The target was a DUF4240 domain-containing protein from Reticulibacter mediterranei.

Target sequence: MNRSTFWHLIERTQEEKHGDQEKQIALLREQLLHLSLEELQSFAHIVDELCSESYRPLLWAAAYLMNGGCSDDGFEYFRGWLIAQGATVFSQAVNDPDTLADVIPSHQRDLPESDFECEEILFLAQHVYHEKTGEEMPSPHRLKYPSLTREEIHLITDDVAVAQACPRLWALFHYKA

Starting minibinder: MTLEEKIKAQIPEPGKRGVKAIELYKENPNDPKIQKLYIKKQEKQLDQYLMKVKLVILEELEQ

Here is the predicted structure of the unmutated complex.
């Protein structure tokens, strides 16, 4: 499976989900059930590559701002959500996280129950593989993300730096009493 | 300024959606859905605080 085929599977679910992430995951699961075991492993590998490519301090700062805080797990789930948005949104956000201001529905920005997180997409191929075979997917996943450096933590938590880098997201999500 | 004082100064302000969750909880303290939402937003605030505290400690260790 190449990147083009991967993104086609994701983007087909966007047309039918009507803004419902649970429905998007169910539609994607149905597509994955028709894949070979080798294709499932390739899908999971592409997810891992995209998670690595989006492991960026400024993108973590955007997740921190948008979700009101962002642990290691929270940033992993944020990147899952970002993958679910499709190739264009993903690529633009990796290069400039402030572009996310263009794609977040206004009603979702204000709803306290909304989170920009999707754990499900990260492990969906593994779950489908296990459902089809009764076995764990052979995945010698050795990717470890390094702990944030002091400079990276400073960037993520520095209100001035985040507001300068992501002024549109800042205006949408920062609260000033 | 002591290390303890520097750490306490890092207590973050909630974001816009966090503020709304606090308001909903104040108006509906016994609603189980709002209680879960409030807890989730408090956990996000703790994630903010932890990251800021890590920075303060790392800066102190460089001294």
């Amino acid at each position: 499976m190449n990147r083009s085929t991967f993104w086609h599977l994701i983007e087909r679910t966007q047309e039918e989900k009507h803004g419902d992430q649970e429905k998007q995951i169910a539609l994607l699961r149905e597509q994955l059930l028709h894949l070979s075991l080798e294709e499932l492993q390739s899908f999971a590998h592409i997810v891992d590559e995209l998670c690595s490519e989006s492991y960026r301090p400024l993108l973590w700062a955007a997740a921190y701002l948008m979700n009101g805080g962002c642990s290691d797990d929270g940033f992993e789930y944020f990147r899952g959500w970002l993958i679910a948005q499709g190739a264009t949104v993903f690529s633009q956000a990796v290069n400039d996280p402030d572009t996310l201001a263009d794609v977040i529905p206004s009603h979702q920005r204000d709803l306290p129950e909304s989170d920009f997180e999707c754990e499900e997409i990260l492990f969906l191929a593994q779950h489908v593989y296990h459902e089809k075979t009764g076995e764990e997917m052979p995945s010698p996943h050795r990717l470890k993300y390094p702990s944030l450096t002091r400079e990276e933590i400073h960037l993520i938590t520095d209100d001035v730096a985040v507001a300068q880098a992501c002024p549109r997201l800042w205006a949408l999500f920062h609260y000033k009493a | 300024m002591t290390l303890e004082e520097k750490i306490k100064a890092q207590i973050p302000e909630p974001g816009k959606r966090g503020v709304k969750a606090i308001e909903l909880y104040k108006e509906n303290p016994n609603d189980p859905k709002i209680q879960k939402l409030y807890i989730k937003k408090q956990e996000k605030q703790l994630d903010q605080y932890l990251m800021k505290v890590k920075l303060v400690i790392l800066e102190e260790l460089e001294q």

All structures and binding outcomes here were computed, and none has been checked by experiment.

The first variant was K20→R, in the binder's second helix, where lysine lay against target loop residues D110 and P112. Carrying it, the predicted complex appeared less stable than with the parent sequence (the best design so far, against which each variant was judged). Arginine kept P112 but left D110, and binder R17 stopped packing against L111 and P112. The bulkier tip may have disturbed its neighbor's fit.

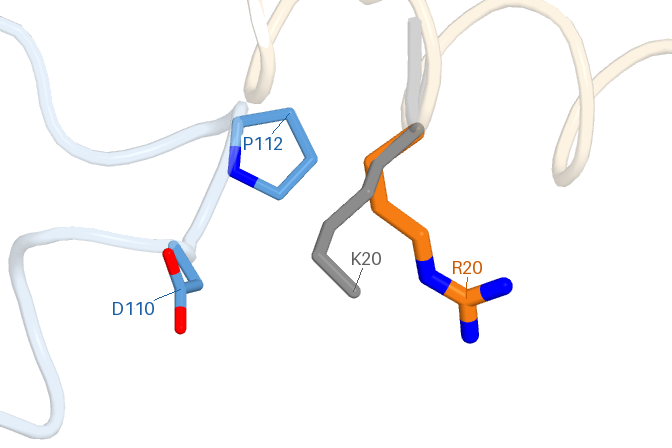
K20→R beside target D110 and P112, with the old side chain gray, the new one orange and target residues blue. Each close-up shows one of several predicted models, with close polar atoms joined by dashes; the text counts only contacts that most of the models share.

K44→R changed a lysine in the binder's third helix that formed a salt bridge with target E117. Placed in the parent sequence, it shifted predicted binding unfavorably. Arginine bridged to D115 as well as E117 and touched N67, while binder R17 lost its hydrogen bond to the L111 backbone. The added charge pairing was evidently not enough by itself.

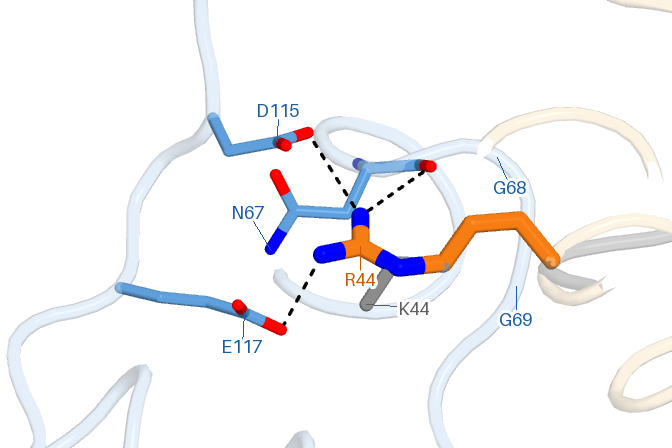
K44→R with target N67, G69, D115 and E117.

M51→F + L55→K altered the hydrophobic face of the third helix. M51 rested among target W60, Y64, I156 and T157, and L55 against I153 and H154. With these swapped in, the design was a weaker predicted binder, and it could not be placed reliably. A rigid ring might not fit where methionine could bend, and a charge might suit I153 poorly, but the effects were not separated.

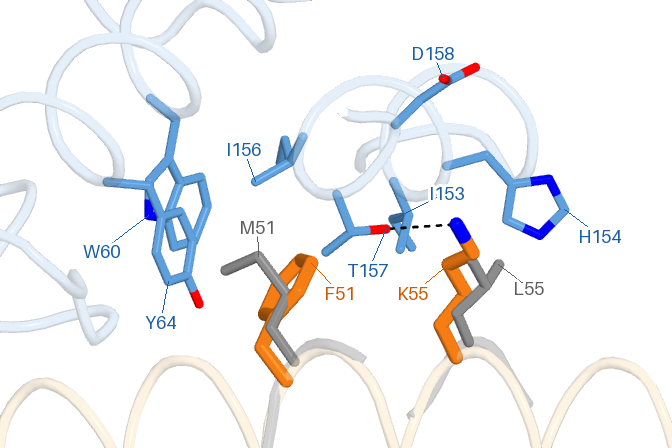
M51→F + L55→K near target W60, Y64, I153, H154, I156 and T157.

K20→P replaced the lysine lying on target D110 and P112. Predicted affinity was severely compromised, and no dependable binding mode emerged. Proline lacks the backbone NH that a helix needs, so it probably distorted the segment carrying binder K16 and R17.

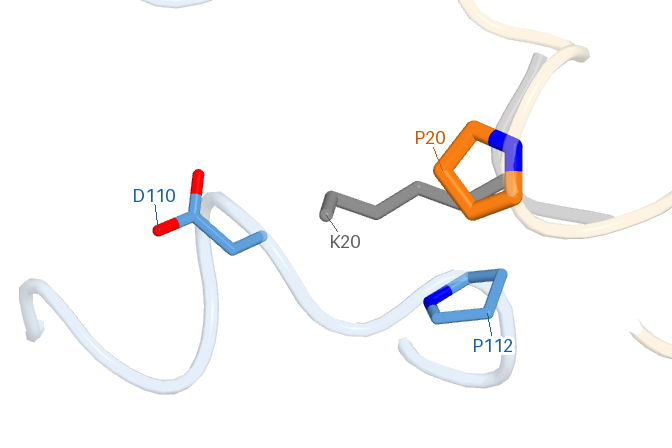
K20→P laid onto the earlier design's pose, beside target D110 and P112.

V19→E + E62→L changed opposite ends of the interface, where V19 touched target Y175 and E62 formed a salt bridge with target R150. The modelled complex appeared far less stable than that of the parent sequence, with the binder's position uncertain. Putting a charge at a nonpolar contact or removing the partner of R150 could each have been costly.

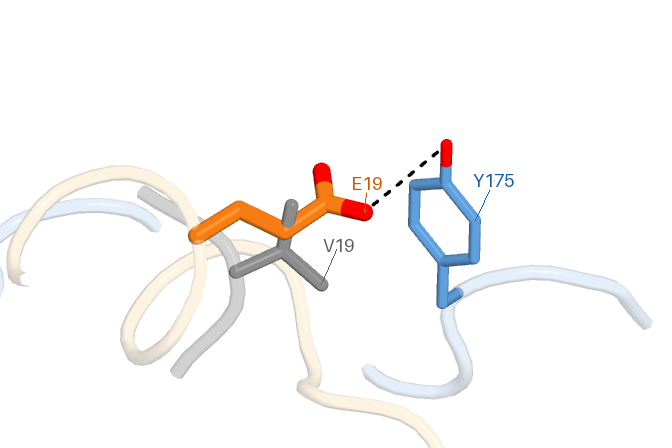
V19→E beside target Y175.

I11→K + K44→R + L61→K combined changes at binder I11 and L61, neither in steady contact with the target, with a change at the lysine paired with target E117. Together they moved predicted binding in an unfavorable direction. R44 reached D115, E117, N67 and G69, but binder D47 came off G69 and L58 off R150. Again, a better-connected R44 did not make a better complex.

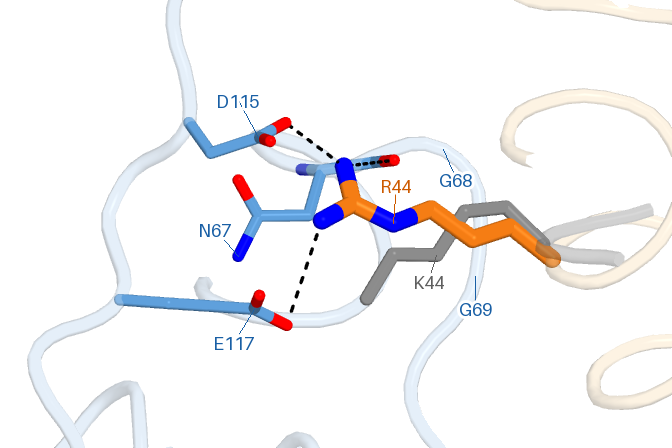
K44→R with target N67, G69, D115 and E117.

V19→I + M51→F + L58→E changed the binder residues lying on target Y175, on the patch around W60 and Y64, and on R150, respectively. The result was a much weaker predicted binder with no trustworthy placement. Glutamate might in principle have paired with R150, but nothing showed this. The recurrence of F51 cast suspicion on the ring without isolating it.

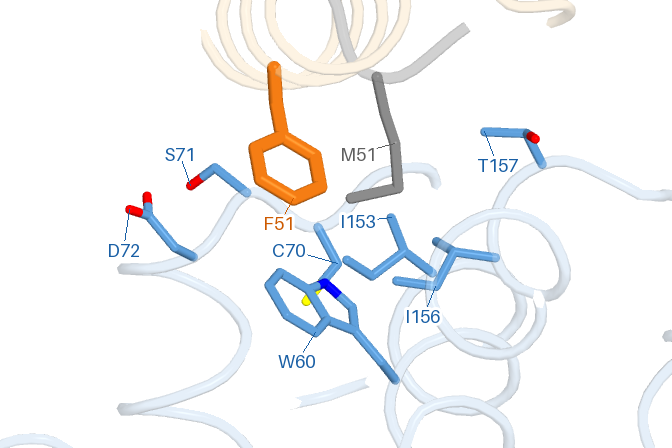
M51→F near target W60, C70, I153, I156 and T157.

E4→I + K44→R changed a first-helix glutamate with no steady target contact, along with the lysine bridging to target E117. Predicted affinity improved, and this variant became the parent sequence. R44 paired with D115 and E117, while I4 made no lasting contact. Since K44→R alone had done worse, E4→I apparently made the difference, perhaps through the binder's own fold. The contacts did not explain how.

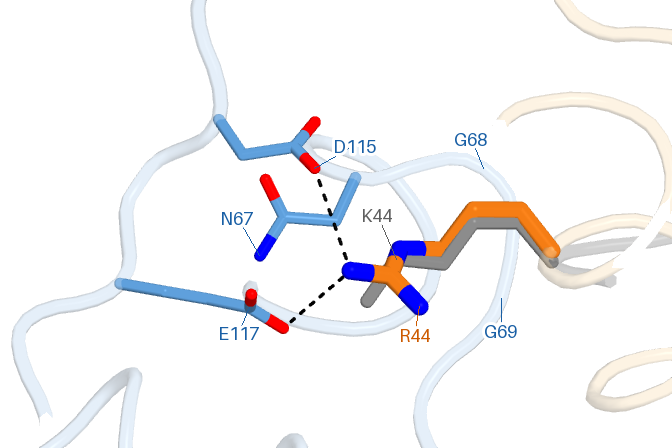
K44→R near target N67, D115 and E117.

R17→V + E62→W replaced charged binder residues. R17 hydrogen-bonded to the backbone of target M66, L111 and S114 and paired with D115, while E62 paired with R150. Carrying these changes, the complex appeared much less stable in the prediction, and its arrangement was unresolved. Valine has neither the reach nor the hydrogen-bond donors of arginine, a likely cause, although tryptophan also removed the charge facing R150.

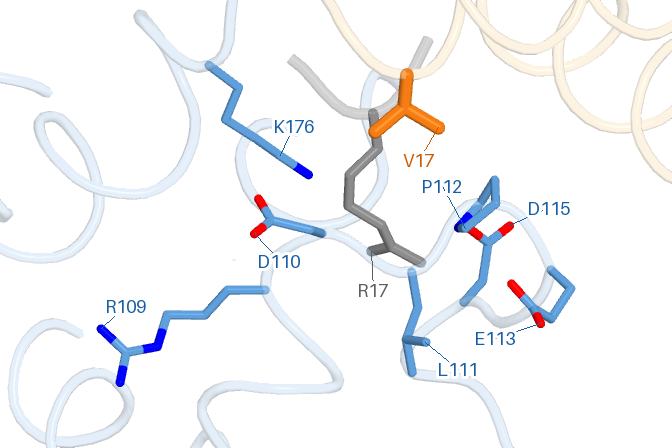
R17→V near target R109, D110, L111, P112 and D115.

K41→F + R44→K + M51→F ran along the third helix. K41 engaged target P112 and D115, R44 bridged to D115 and E117, and M51 sat on the W60 and Y64 patch. In the parent sequence, this set shifted predicted binding sharply for the worse, leaving no credible pose. Phenylalanine could not replace the charge of K41 beside an acidic loop, and F51 remained a suspect too.

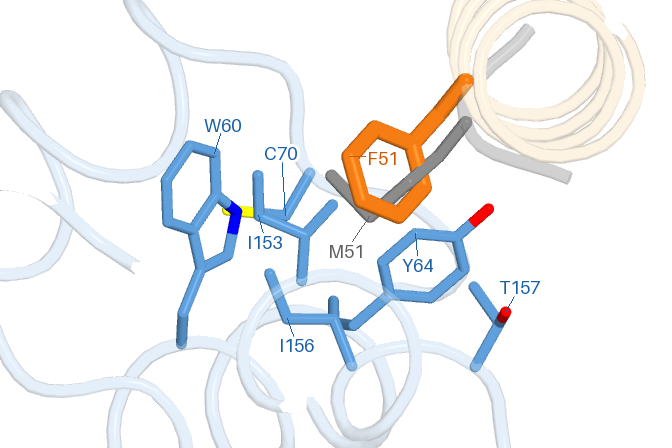
M51→F near target W60, Y64, I153, I156 and T157.

P14→G + V19→Y + R44→A changed a binder loop proline that grazed target Y175, the valine resting on that tyrosine, and the arginine paired with D115 and E117. The design ended up a far weaker predicted binder, with no settled position on the target. Lost salt bridges, a looser loop or crowding at Y175 could all have contributed.

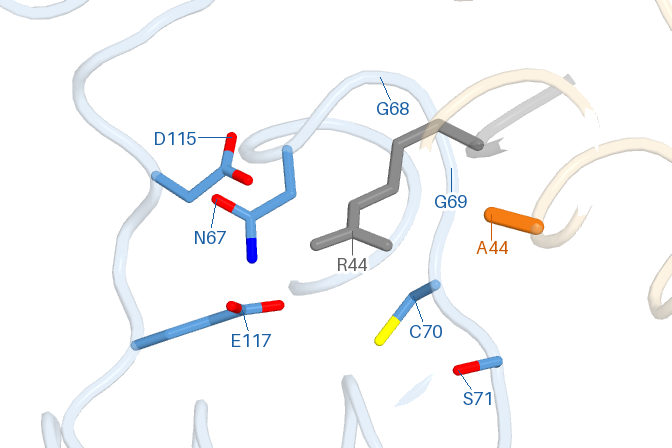
R44→A near target N67, G69, D115 and E117.

R44→K + D47→K + L55→A changed the binder's partner for target D115 and E117, an aspartate against G69, and the leucine touching R150, I153 and H154. Computed affinity dropped steeply, and the docking was unreliable. Lysine had already served at position 44, which made the charge reversal at 47 or the loss of hydrophobic bulk at 55 likelier causes.

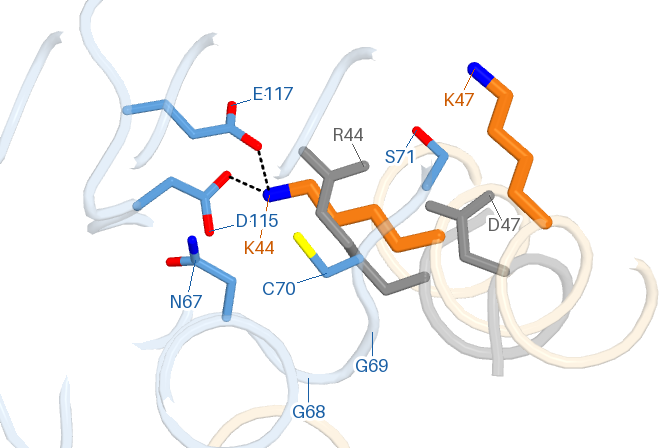
R44→K + D47→K near target G69, C70, S71, D115 and E117.

V19→I + K54→A altered the binder residues touching target Y175 and I153, respectively. With them, the modelled complex appeared far less stable than that of the parent sequence. I19 still lay on Y175, but A54 no longer reached I153, and binder D47 and Q48 lost contact with G69 and G68. The lysine's long carbon chain may have helped seat the third helix, though V19→I could share the responsibility.

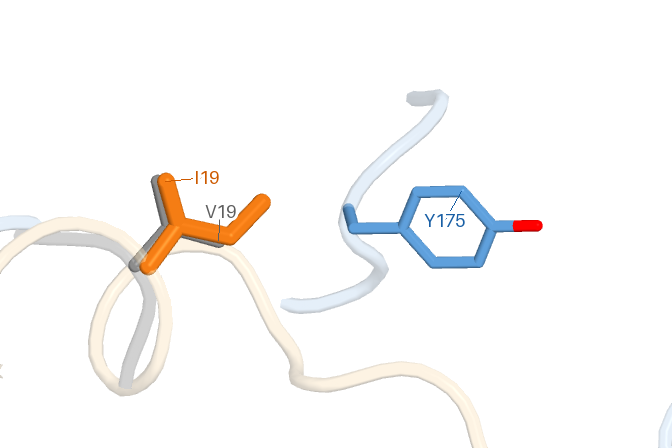
V19→I beside target Y175.

K20→R was next made in the background containing I4 and R44, where the lysine touched only target P112. It shifted predicted binding favorably and was carried into the parent sequence. Arginine stayed on P112, binder L24 joined it there, and M51 reached L148, although R17 and K41 gave up some loop contacts. Lysine here had no D110 contact left to lose, which may be why the same change fared differently than before.

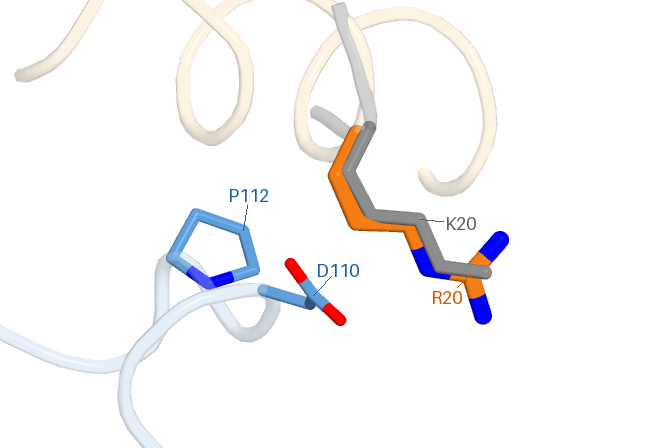
K20→R beside target D110 and P112.

L24→T changed the second-helix leucine that now rested on target P112. With threonine swapped in, the design was predicted to bind more weakly. T24 made no steady contact, and nearby interactions rearranged, with binder K40 and K41 both losing hold of D115. A short, polar side chain probably could not cover the proline ring as leucine had.

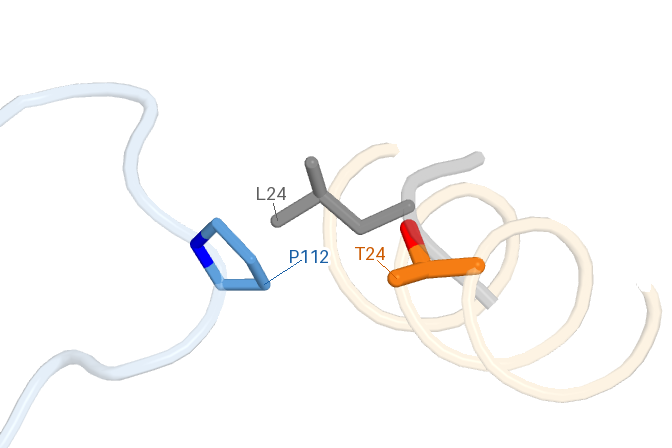
L24→T beside target P112.

V19→L + R20→N + K52→I changed the binder residues on target Y175, P112 and T157, respectively. Predicted affinity was compromised. Each replacement kept its contact, and N20 added a hydrogen bond to the D110 backbone, but binder R44 lost its salt bridge to D115. Removing positive charges near an acidic surface may have outweighed the new bond.

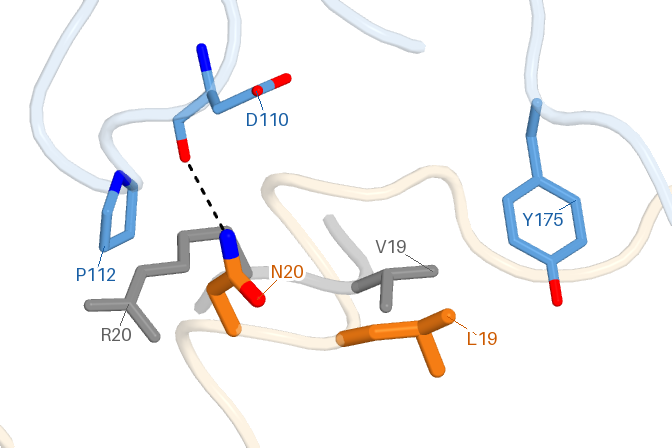
R20→N + V19→L with target D110, P112 and Y175.

T2→S + Y49→F made conservative changes at binder positions with no steady target contact. The predicted complex appeared much less stable than that of the parent sequence. Neither new residue reached the target. Elsewhere, binder Q48 lost its hydrogen bond to G68 and D47 left G69, while R44 paired with E117. These mixed, indirect shifts did not account for so large a fall.

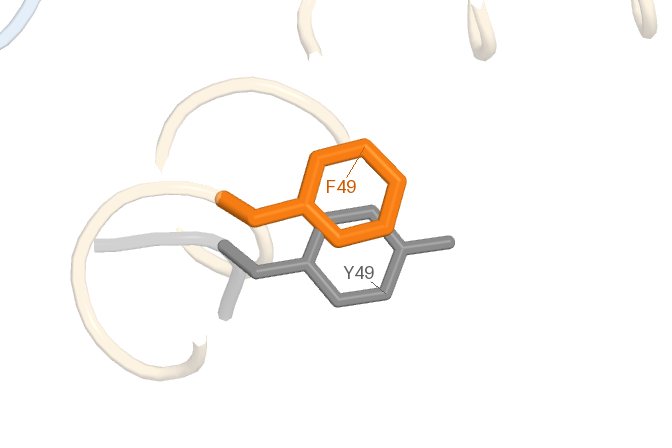
Y49→F, with no target residue close enough to be drawn.

L37→I + Q48→S changed a binder leucine against target P112 and E113, and a glutamine that touched and hydrogen-bonded to Y64 and G68. The pair left predicted binding about where it was, and the parent sequence was retained. I37 kept the same partners, while S48 gave up G68 but hydrogen-bonded to Y64. Similar hydrophobic bulk and a small polar substitute seemed to be adequate together.

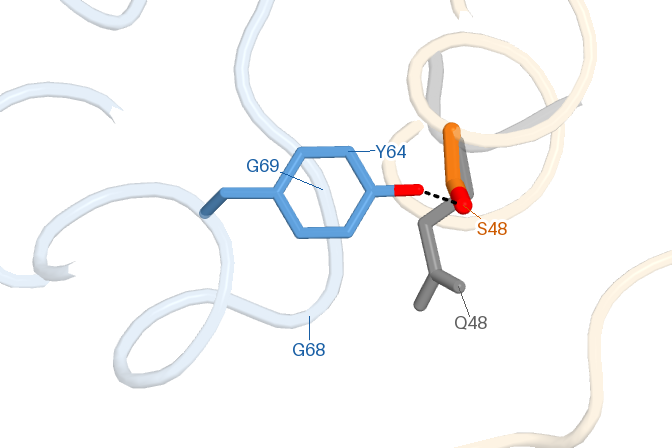
Q48→S near target Y64, G68 and G69.

I11→K + Y49→F + V53→A changed a loop residue and third-helix residues of the binder, none in steady contact with the target. The design ended up a far stronger predicted binder, and all three changes were kept. The new side chains also stayed off the target. Binder R44 gained contact with N67, but E13 approached the like-charged D159 and a few contacts were lost, so the interface did not explain the gain. An effect on the binder's own packing was plausible. I11→K and Y49→F had each appeared in poorer variants and V53→A was never tried alone, so none could be credited individually.

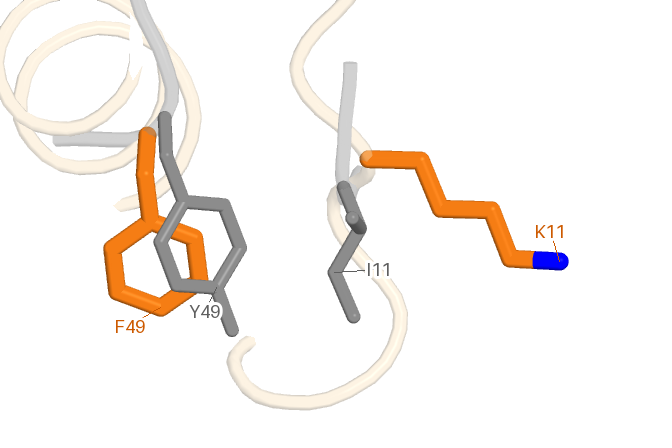
I11→K + Y49→F, with no target residue near enough to be drawn.

That variant was the best overall, with a confidently modelled interface and predicted binding far better than at the start. It carried E4→I + I11→K + K20→R + K44→R + Y49→F + V53→A.

Final minibinder: MTLIEKIKAQKPEPGKRGVRAIELYKENPNDPKIQKLYIKKQERQLDQFLMKAKLVILEELEQ

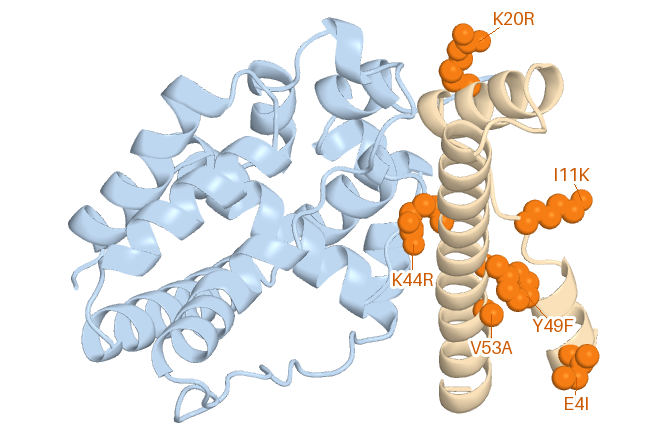
The whole final complex, with the target pale blue, the binder pale orange and side chains that differ from the start as orange spheres.

The predictions favored long, basic side chains facing the target's backbone and acidic loop. Binder K16 held the stretch from A171 to Y175, R17 hydrogen-bonded to the L111 and S114 backbone, and K40, K41 and R44 paired with D115 and E117. Target P112 was best covered by nonpolar surface, supplied by binder L24, leucine or isoleucine at 37, and R20. Whether arginine beat lysine at 20 and 44 depended on the rest of the sequence.

Along the third helix, the favored designs kept a polar residue at 48 beside target Y64, flexible M51 on W60, Y64, I156 and T157, K54 and L55 against I153, and L58 and acidic E62 at R150. In the second helix, they kept the small, hydrophobic V19 on Y175.

The predictions argued most directly against proline at binder position 20 and threonine at 24. Phenylalanine at 51, replacement of V19, L55 or E62, and loss of the positive charge at 17, 41, 44 or 54 appeared only in poorer variants, though always alongside other changes. Added contacts alone were an unreliable guide, and positions away from the target shifted predicted binding strongly in both directions.